# Replacements in an antibody Fv directed at a RING-type E3 ubiquitin transferase

The binder covers a surface of a RING-type E3 ubiquitin transferase formed by a charged helix, a short second helix and cysteine-bearing loops that mix hydrophobic and basic side chains. All structures and binding effects described here are computed, and none is an experimental result.

Target sequence: MHLSAQANEASSPSQDLSDLPMEEQLRRLQEERTCKVCMDKEVNMVFIPCGHLVVCKECAPSLRKCPICRGLVKGTVRTFLS

Starting Fv: VH: EVQLVESGGGLVQPGGSLRLSCAASGFTDSILSMHWVRQAPGKGLEWVASIDLITGRTYYADSVKGRFTISADTSKNTAYLQMNSLRAEDTAVYYCARVDEILALVYWGQGTLVTVSS VL: DIQMTQSPSSLSASVGDRVTITCRASQSYILFLAWYQQKPGKAPKLLIYSASNLQSGVPSRFSGSRSGTDFTLTISSLQPEDFATYYCQQSNSLPHTFGQGTKVEIK

Predicted complex (target, then binder):
Amino acid sequence: MHLSAQANEASSPSQDLSDLPMEEQLRRLQEERTCKVCMDKEVNMVFIPCGHLVVCKECAPSLRKCPICRGLVKGTVRTFLS
Amino acid sequence: EVQLVESGGGLVQPGGSLRLSCAASGFTDSILSMHWVRQAPGKGLEWVASIDLITGRTYYADSVKGRFTISADTSKNTAYLQMNSLRAEDTAVYYCARVDEILALVYWGQGTLVTVSS
Amino acid sequence: DIQMTQSPSSLSASVGDRVTITCRASQSYILFLAWYQQKPGKAPKLLIYSASNLQSGVPSRFSGSRSGTDFTLTISSLQPEDFATYYCQQSNSLPHTFGQGTKVEIK
């Protein structure tokens, strides 16, 4: 699962990720997938009903509203890559 | 109402130490982390340190890493910044601020001045 | 580290003018960008969070937008109380970084 559904992304004029040294590519990908509350764990909880993925399991209960859309969080679902 | 009150600033010689306190009151339970942000005279804002109130993990700017220690006592609703090996470039107003669930620094204290001078 | 390059560093404008301040991020995928207003001798005050959301109690003449890595704060009709310095800040990644600030002076 990726954060791409929430990206308000246009192509960045600064850099194409594939042009960076491998260590920098890994660091930027890790930052993208890091929980925005604790800055430590990987994101893995989808908020219901809005569908946003921005927090880890440990931090999800601390949020009553989605930090992206401010929609009320009515439930959470853990994501798994398959 | 939410209040953050800093204390502990003052004049100190280079190499000295100070401990800043940030006492919180009236806050809601949506506060996720405590931060210290400083502003040197006539300069912009610089993030210094933060503590995640959920996990207890701490984070530092490179300019202070190894010299400053952030901590929190949740039973007293107080965060601290222990500043050691102070340098002239650490002279600033130090603000404490708290992040809530919108993931922004919503609550700020009024700041405490730290002056590092011979 | 993500650098936030803020421009202009200062500007002078008259009451009623439309004012635009820009912040450019050195990396993409910034979701959590905030704008703060700071008046002399006071702590910063949050205006905009998540690039475009107006904080409660902030006048509707303030707005935020983004295009790629460019983030913009707009004051649609400058008022005398808007004399201040404005900062952007990203909170997507550590260290959390501020722009250098834009001082808005009333002409």
């Amino acid at each position: 699962m990726h954060l791409s559904a929430q990206a308000n992304e246009a192509s960045s004029p600064s850099q194409d990720l594939s042009d960076l040294p491998m260590e920098e590519q890994l660091r930027r990908l890790q930052e993208e997938r890091t929980c925005k509350v604790c800055m430590d764990k990987e994101v893995n909880m989808v908020f219901i009903p809005c569908g946003h993925l921005v927090v880890c399991k440990e931090c999800a209960p601390s949020l009553r509203k989605c930090p992206i859309c401010r929609g009320l969080v009515k439930g959470t679902v853990r994501t798994f890559l398959s | 109402e939410v209040q953050l009150v800093e204390s502990g600033g003052g004049l100190v010689q280079p190499g000295g130490s100070l401990r800043l306190s940030c006492a919180a009151s009236g806050f809601t339970d949506s506060i996720l982390s405590m931060h210290w942000v400083r502003q040197a005279p006539g300069k912009g804002l610089e993030w210094v340190a933060s503590i995640d109130l959920i996990t207890g993990r701490t984070y530092y700017a490179d300019s202070v890493k190894g010299r400053f220690t952030i901590s929190a006592d949740t039973s007293k609703n107080t965060a601290y910044l222990q500043m050691n090996s102070l340098r002239a470039e650490d002279t600033a107003v130090y603000y404490c601020a708290r992040v809530d669930e919108i993931l922004a620094l919503v609550y700020w204290g009024q700041g405490t001045l730290v002056t590092v001078s011979s | 580290d993500i650098q936030m390059t803020q421009s202009p560093s200062s500007l002078s404008a008259s009451v009623g003018d439309r004012v635009t301040i820009t912040c450019r991020a050195s990396q993409s995928y910034i979701l959590f960008l905030a704008w703060y207003q700071q008046k002399p001798g006071k702590a910063p005050k949050l205006l905009i969070y998540s690039a475009s959301n107006l904080q409660s109690g902030v006048p509707s003449r303030f707005s935020g937008s983004r295009s790629g890595t460019d983030f913009t704060l707009t004051i649609s009709s400058l008022q005398p109380e808007d004399f201040a310095t404005y900062y952007c800040q990203q909170s997507n990644s550590l260290p959390h970084t501020f722009g250098q600030g834009t001082k808005v002076e009333i002409k």

The prefixes H: and L: mark the binder's heavy and light chains, each numbered sequentially; unprefixed residues belong to the target. Each variant is built on and compared with the reference, the best design so far.

## L:F32D and L:S93E

In CDR-L1, L:Phe32 rests against Lys36, Val54, Pro67 and Ile68, while L:Ser93 in CDR-L3 grazes Glu31 and Met39. With both made acidic, predicted affinity falls. No reliable pose emerges, but charge may suit neither a largely hydrophobic patch nor the neighbourhood of Glu31.

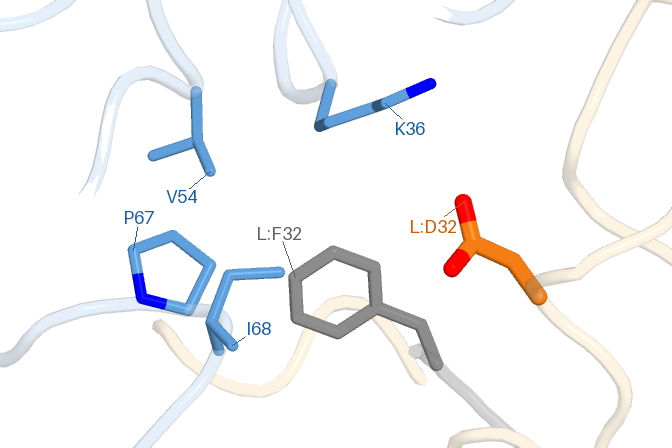
L:F32D beside Lys36, Val54, Pro67 and Ile68, with the old side chain gray, the new one orange and target residues blue. These views use one predicted model apiece and draw its polar contacts as dashes; some don't hold up in repeat predictions, and the text doesn't count them.

## H:I54L, L:F32W and L:L94V

H:Ile54 lightly touches Val37, Glu58, Cys59 and Ser62, L:Phe32 occupies its hydrophobic patch, and L:Leu94 meets Met39. The variant underperforms in silico. Its placement is again uncertain; tryptophan may be too bulky, although any of the replacements could be responsible.

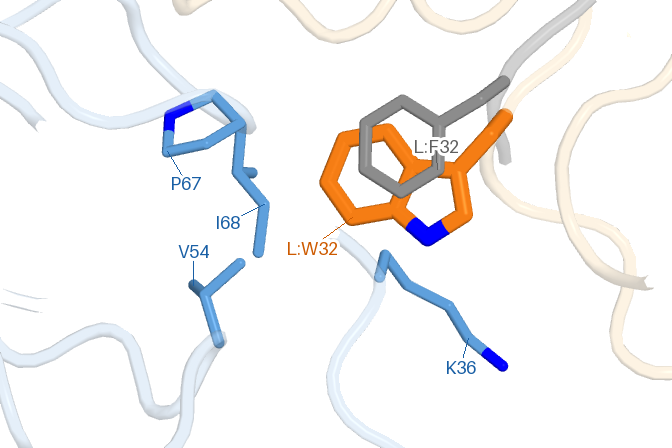
L:F32W with Lys36, Val54, Pro67 and Ile68.

## L:Q27T

L:Gln27 lies against Arg28 on the charged helix. Threonine leaves predicted affinity about the same and is not retained. It hydrogen-bonds to Arg28, apparently an even exchange for the packing.

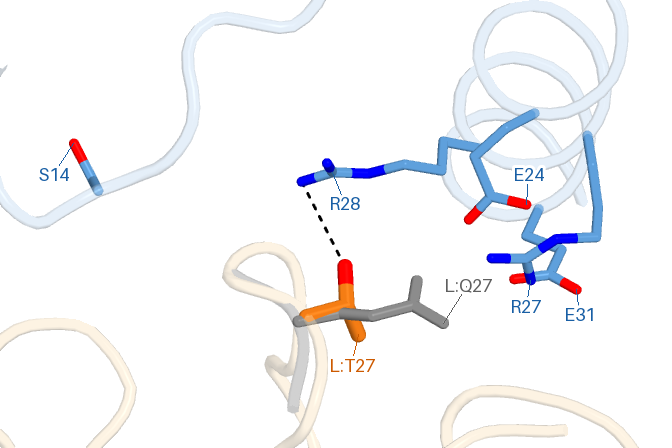
L:Q27T near Glu24, Arg27, Arg28 and Glu31.

## H:D52F, L:L31Y and L:S93A

H:Asp52 in CDR-H2 contacts Cys38, L:Leu31 brushes Ile68, and L:Ser93 skims Glu31 and Met39. Together, the replacements are expected to enhance affinity, and this variant becomes the reference.

H:Phe52 spans Val37, Cys38 and Met39, L:Tyr31 packs against Ile68 and hydrogen-bonds to its backbone, and L:Ala93 meets Glu31. H:Ile54 and H:Thr55 also gain packing, though H:Tyr59 loses its bond to the Cys38 backbone. Fuller coverage of nonpolar surface plausibly helps, but the contributions cannot be separated.

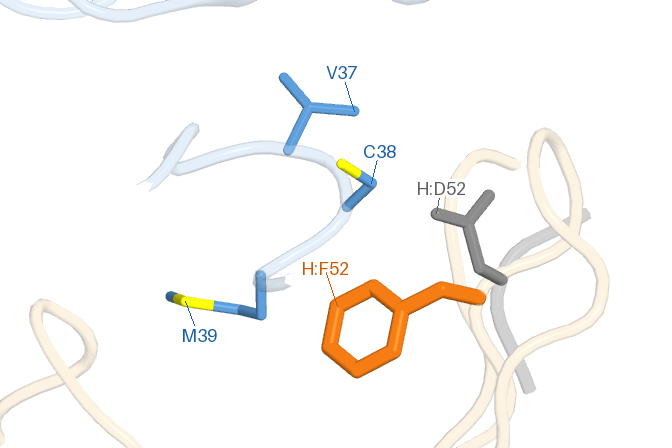
H:D52F with Val37, Cys38 and Met39.

## L:S28T and L:N92Y

L:Ser28 has no stable contact, and L:Asn92 hydrogen-bonds to Lys36 through its backbone. Predicted affinity rises, and both replacements are carried forward.

L:Tyr92 keeps that bond and adds packing, probably along the lysine's aliphatic stem, while L:Thr28 reaches Gln15. L:Gln27 gains hydrogen bonds to Arg27 and Glu31 as L:Tyr29 leaves Glu31 and Glu32. Either replacement could underlie the gain.

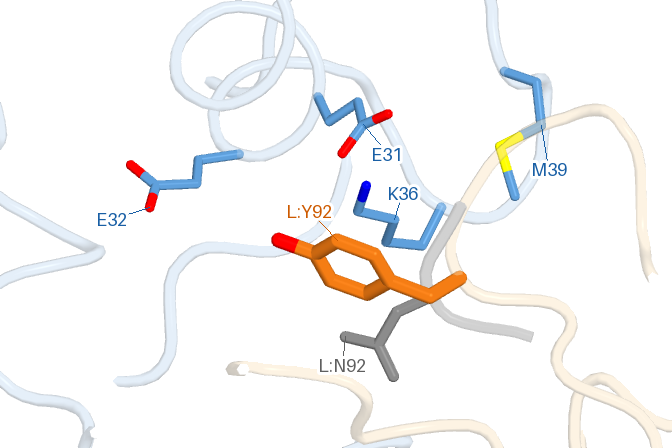
L:N92Y among Glu31, Glu32, Lys36 and Met39.

## H:F52R and L:Y49L

H:Phe52 covers Val37 through Met39, and the framework residue L:Tyr49 supports Arg70. Replacing both is expected to reduce affinity. H:Arg52 bonds to the Val37 backbone but packs only on Cys38, L:Leu49 scarcely reaches Arg70, and H:Ile54 and H:Thr55 lose packing. The new polar contacts seem not to compensate.

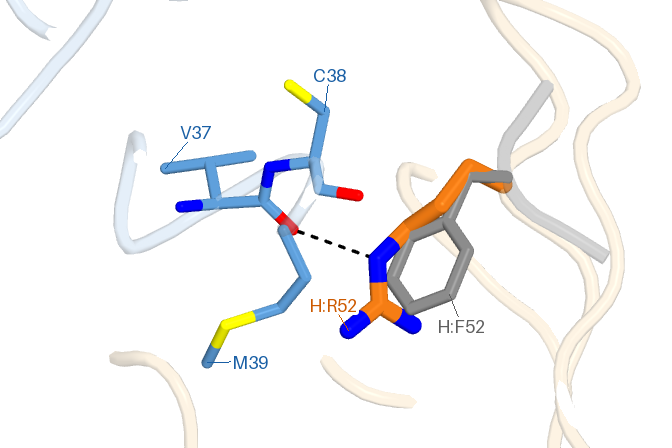
H:F52R with Val37, Cys38 and Met39.

## L:N53F

L:Asn53 in CDR-L2 makes only glancing contact with Arg70. Predicted affinity is essentially unchanged, so the reference stands. Phenylalanine packs on Arg70, but H:Ile54 loses Glu58, possibly offsetting any benefit.

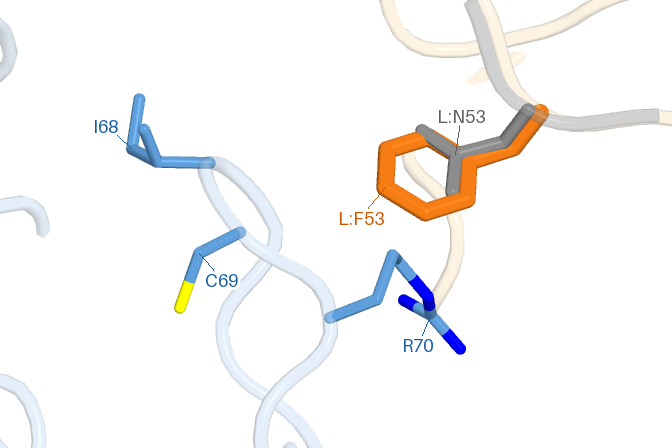
L:N53F near Ile68, Cys69 and Arg70.

## L:F32L

In the reference, L:Phe32 contacts Lys36, Pro67 and Ile68. Leucine outperforms it in silico and is adopted. L:Leu32 packs only on Lys36, while L:Tyr31 extends onto Pro67. A smaller hydrophobic residue may let the neighbouring ring settle, a reading consistent with the earlier aspartate and tryptophan variants.

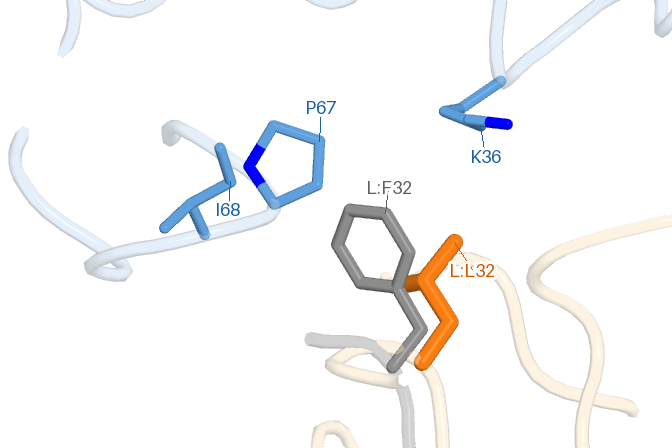
L:F32L with Lys36, Pro67 and Ile68.

## H:L32Y, H:Y59N and L:L94W

H:Leu32 in CDR-H1 touches Val37 and Ser62, H:Tyr59 now bonds to the Met39 backbone, and L:Leu94 packs on Met39. Predicted affinity is lower for the triple replacement. L:Trp94 retains the packing and adds a bond to the Met39 backbone, but neither new heavy-chain residue holds a contact. Those losses, with reduced packing by H:Ile54 and H:Thr55, probably dominate.

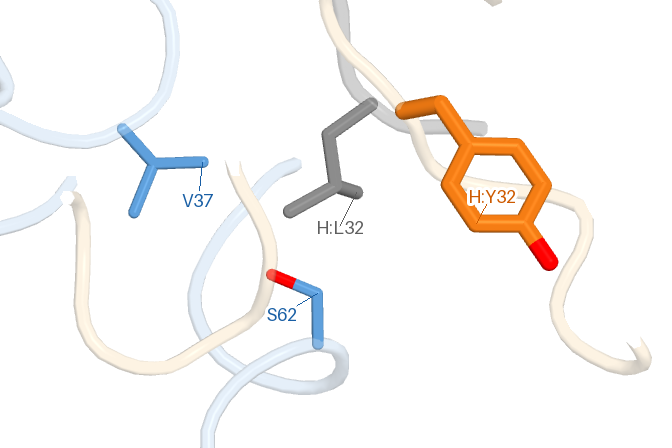
H:L32Y near Val37 and Ser62.

## H:T55M

H:Thr55 sits against Cys38 and Lys41. Methionine performs comparably in silico and is set aside. The longer side chain also reaches Glu58, but H:Leu103 loses Val37, which may cancel the gain.

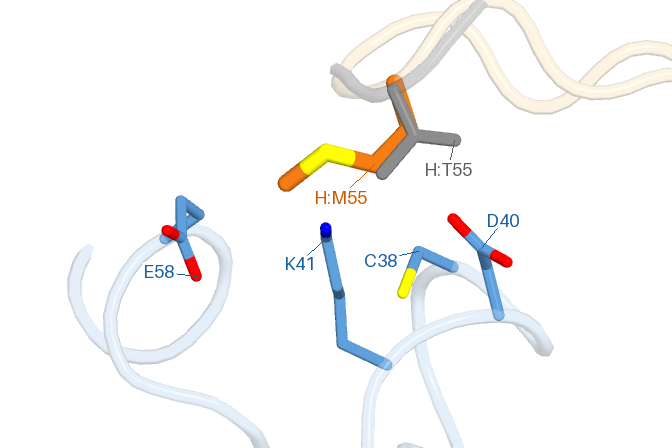
H:T55M among Cys38, Asp40, Lys41 and Glu58.

## H:Y59V and L:Y31W

H:Tyr59 bonds to the Met39 backbone, and L:Tyr31 covers Pro67 and Ile68. Predicted affinity falls with this pair. L:Trp31 additionally reaches Lys36 and Val54, but H:Val59 cannot form the side-chain hydrogen bond, and H:Arg57 trades its Asp40 salt bridge for a bond to the Met39 backbone. Weakened heavy-chain anchoring may outweigh the broader packing.

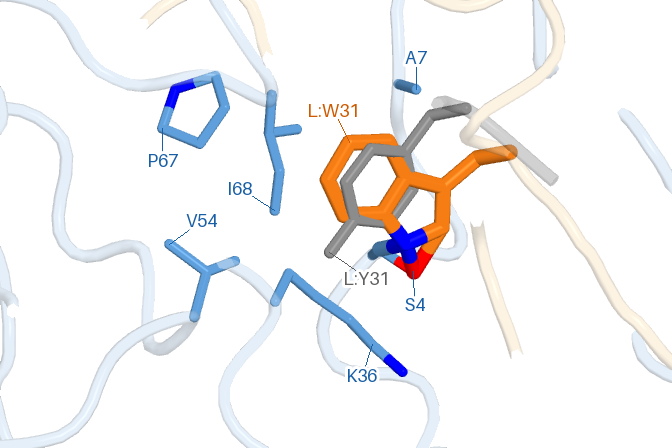
L:Y31W with Lys36, Val54, Pro67 and Ile68.

## H:F52R and L:Y29F

H:Phe52 lies across Val37, Cys38 and Met39, whereas L:Tyr29 has no persistent partner. This variant underperforms in silico. The pose shifts, H:Arg52 retains only Cys38, and L:Phe29 remains unengaged. Both arginine variants lose packing around position 52, suggesting a preference for the ring, though neither tests it alone.

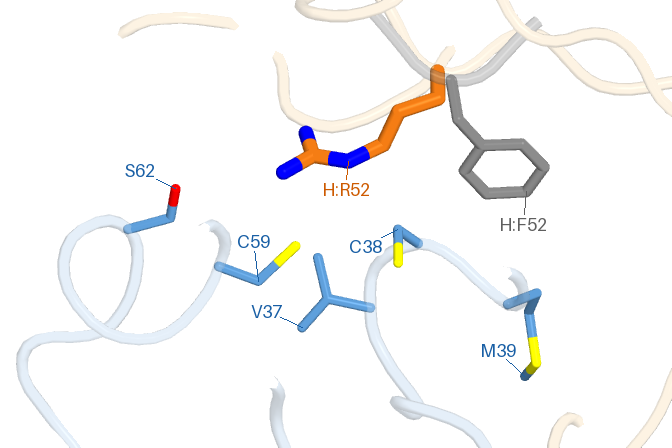
H:F52R near Val37, Cys38, Met39, Cys59 and Ser62.

## H:D100T and L:Y29N

Neither H:Asp100 in CDR-H3 nor L:Tyr29 contacts the target steadily. Predicted affinity is higher after their replacement, giving a new reference. H:Thr100 remains unengaged and L:Asn29 only brushes Glu32, while H:Ile54 regains Glu58 and H:Leu103 loses Val37. These contacts do not explain the improvement.

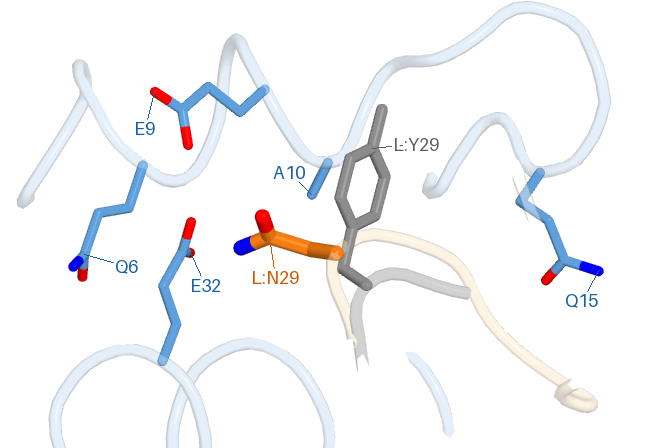
L:Y29N near Gln6, Glu9, Ala10, Gln15 and Glu32.

## L:N53F

In this reference, L:Asn53 already packs on Arg70. Phenylalanine has little effect on predicted affinity and is not kept. It makes the same contact, so the ring appears to add little.

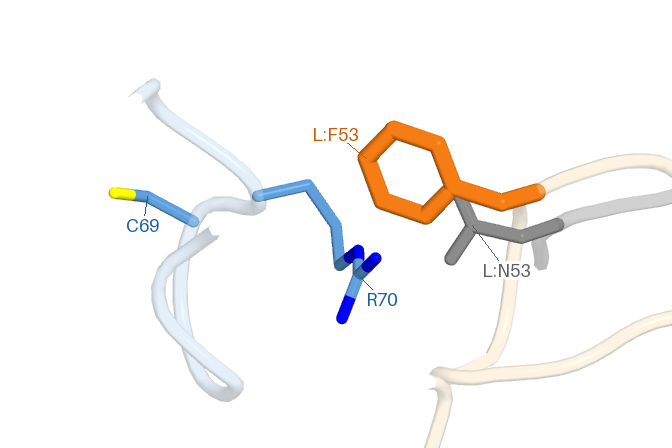
L:N53F beside Cys69 and Arg70.

## H:T55M and L:N53F

H:Thr55 touches Cys38, and L:Asn53 touches Arg70. Predicted affinity stays level, and the reference is unchanged. H:Met55 extends to Lys41 and Glu58, L:Phe53 keeps Arg70, and H:Tyr59 gains packing on Met39. Both replaced positions appear tolerant of larger side chains without profiting from them.

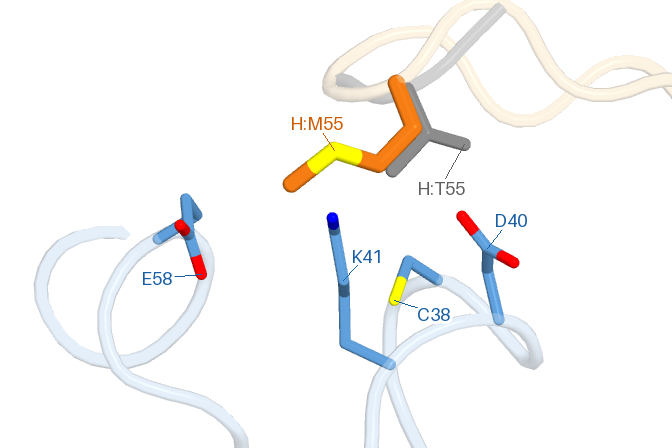
H:T55M with Cys38, Asp40, Lys41 and Glu58.

## The resulting design

The best design carries H:D52F, H:D100T, L:S28T, L:Y29N, L:L31Y, L:F32L, L:N92Y and L:S93A. It far outperforms the starting Fv in silico, and its interface is modelled with confidence.

Final Fv: VH: EVQLVESGGGLVQPGGSLRLSCAASGFTDSILSMHWVRQAPGKGLEWVASIFLITGRTYYADSVKGRFTISADTSKNTAYLQMNSLRAEDTAVYYCARVTEILALVYWGQGTLVTVSS VL: DIQMTQSPSSLSASVGDRVTITCRASQTNIYLLAWYQQKPGKAPKLLIYSASNLQSGVPSRFSGSRSGTDFTLTISSLQPEDFATYYCQQSYALPHTFGQGTKVEIK

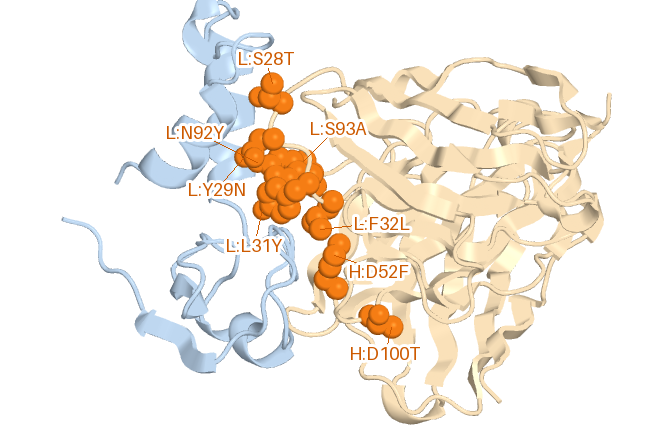
The final complex, with the target pale blue, the binder pale orange and side chains differing from the start shown as orange spheres.

## What the target asks of a binder

The predictions favor hydrophobic coverage of two loops. Val37 through Met39 take an aromatic H:Phe52, flanked by aliphatic H:Leu32 and L:Leu94. Lys36, Pro67 and Ile68 are covered by L:Tyr92, L:Tyr31, H:Leu103 and a compact L:Leu32, the only gain traced to a single replacement.

Polar anchors surround this core in the model: H:Arg57 pairs with Asp40, H:Glu101 with Arg64, H:Tyr59 with the Met39 backbone, and L:Gln27 with Arg27 and Glu31. L:Tyr49 supports Arg70, and a small L:Ala93 fits beside Glu31.

On the evidence of combined replacements, the predictions disfavor charge at H:52, an acidic or very bulky residue at L:32, and shortening H:Tyr59. Larger side chains at H:55 and L:53 bring no predicted advantage.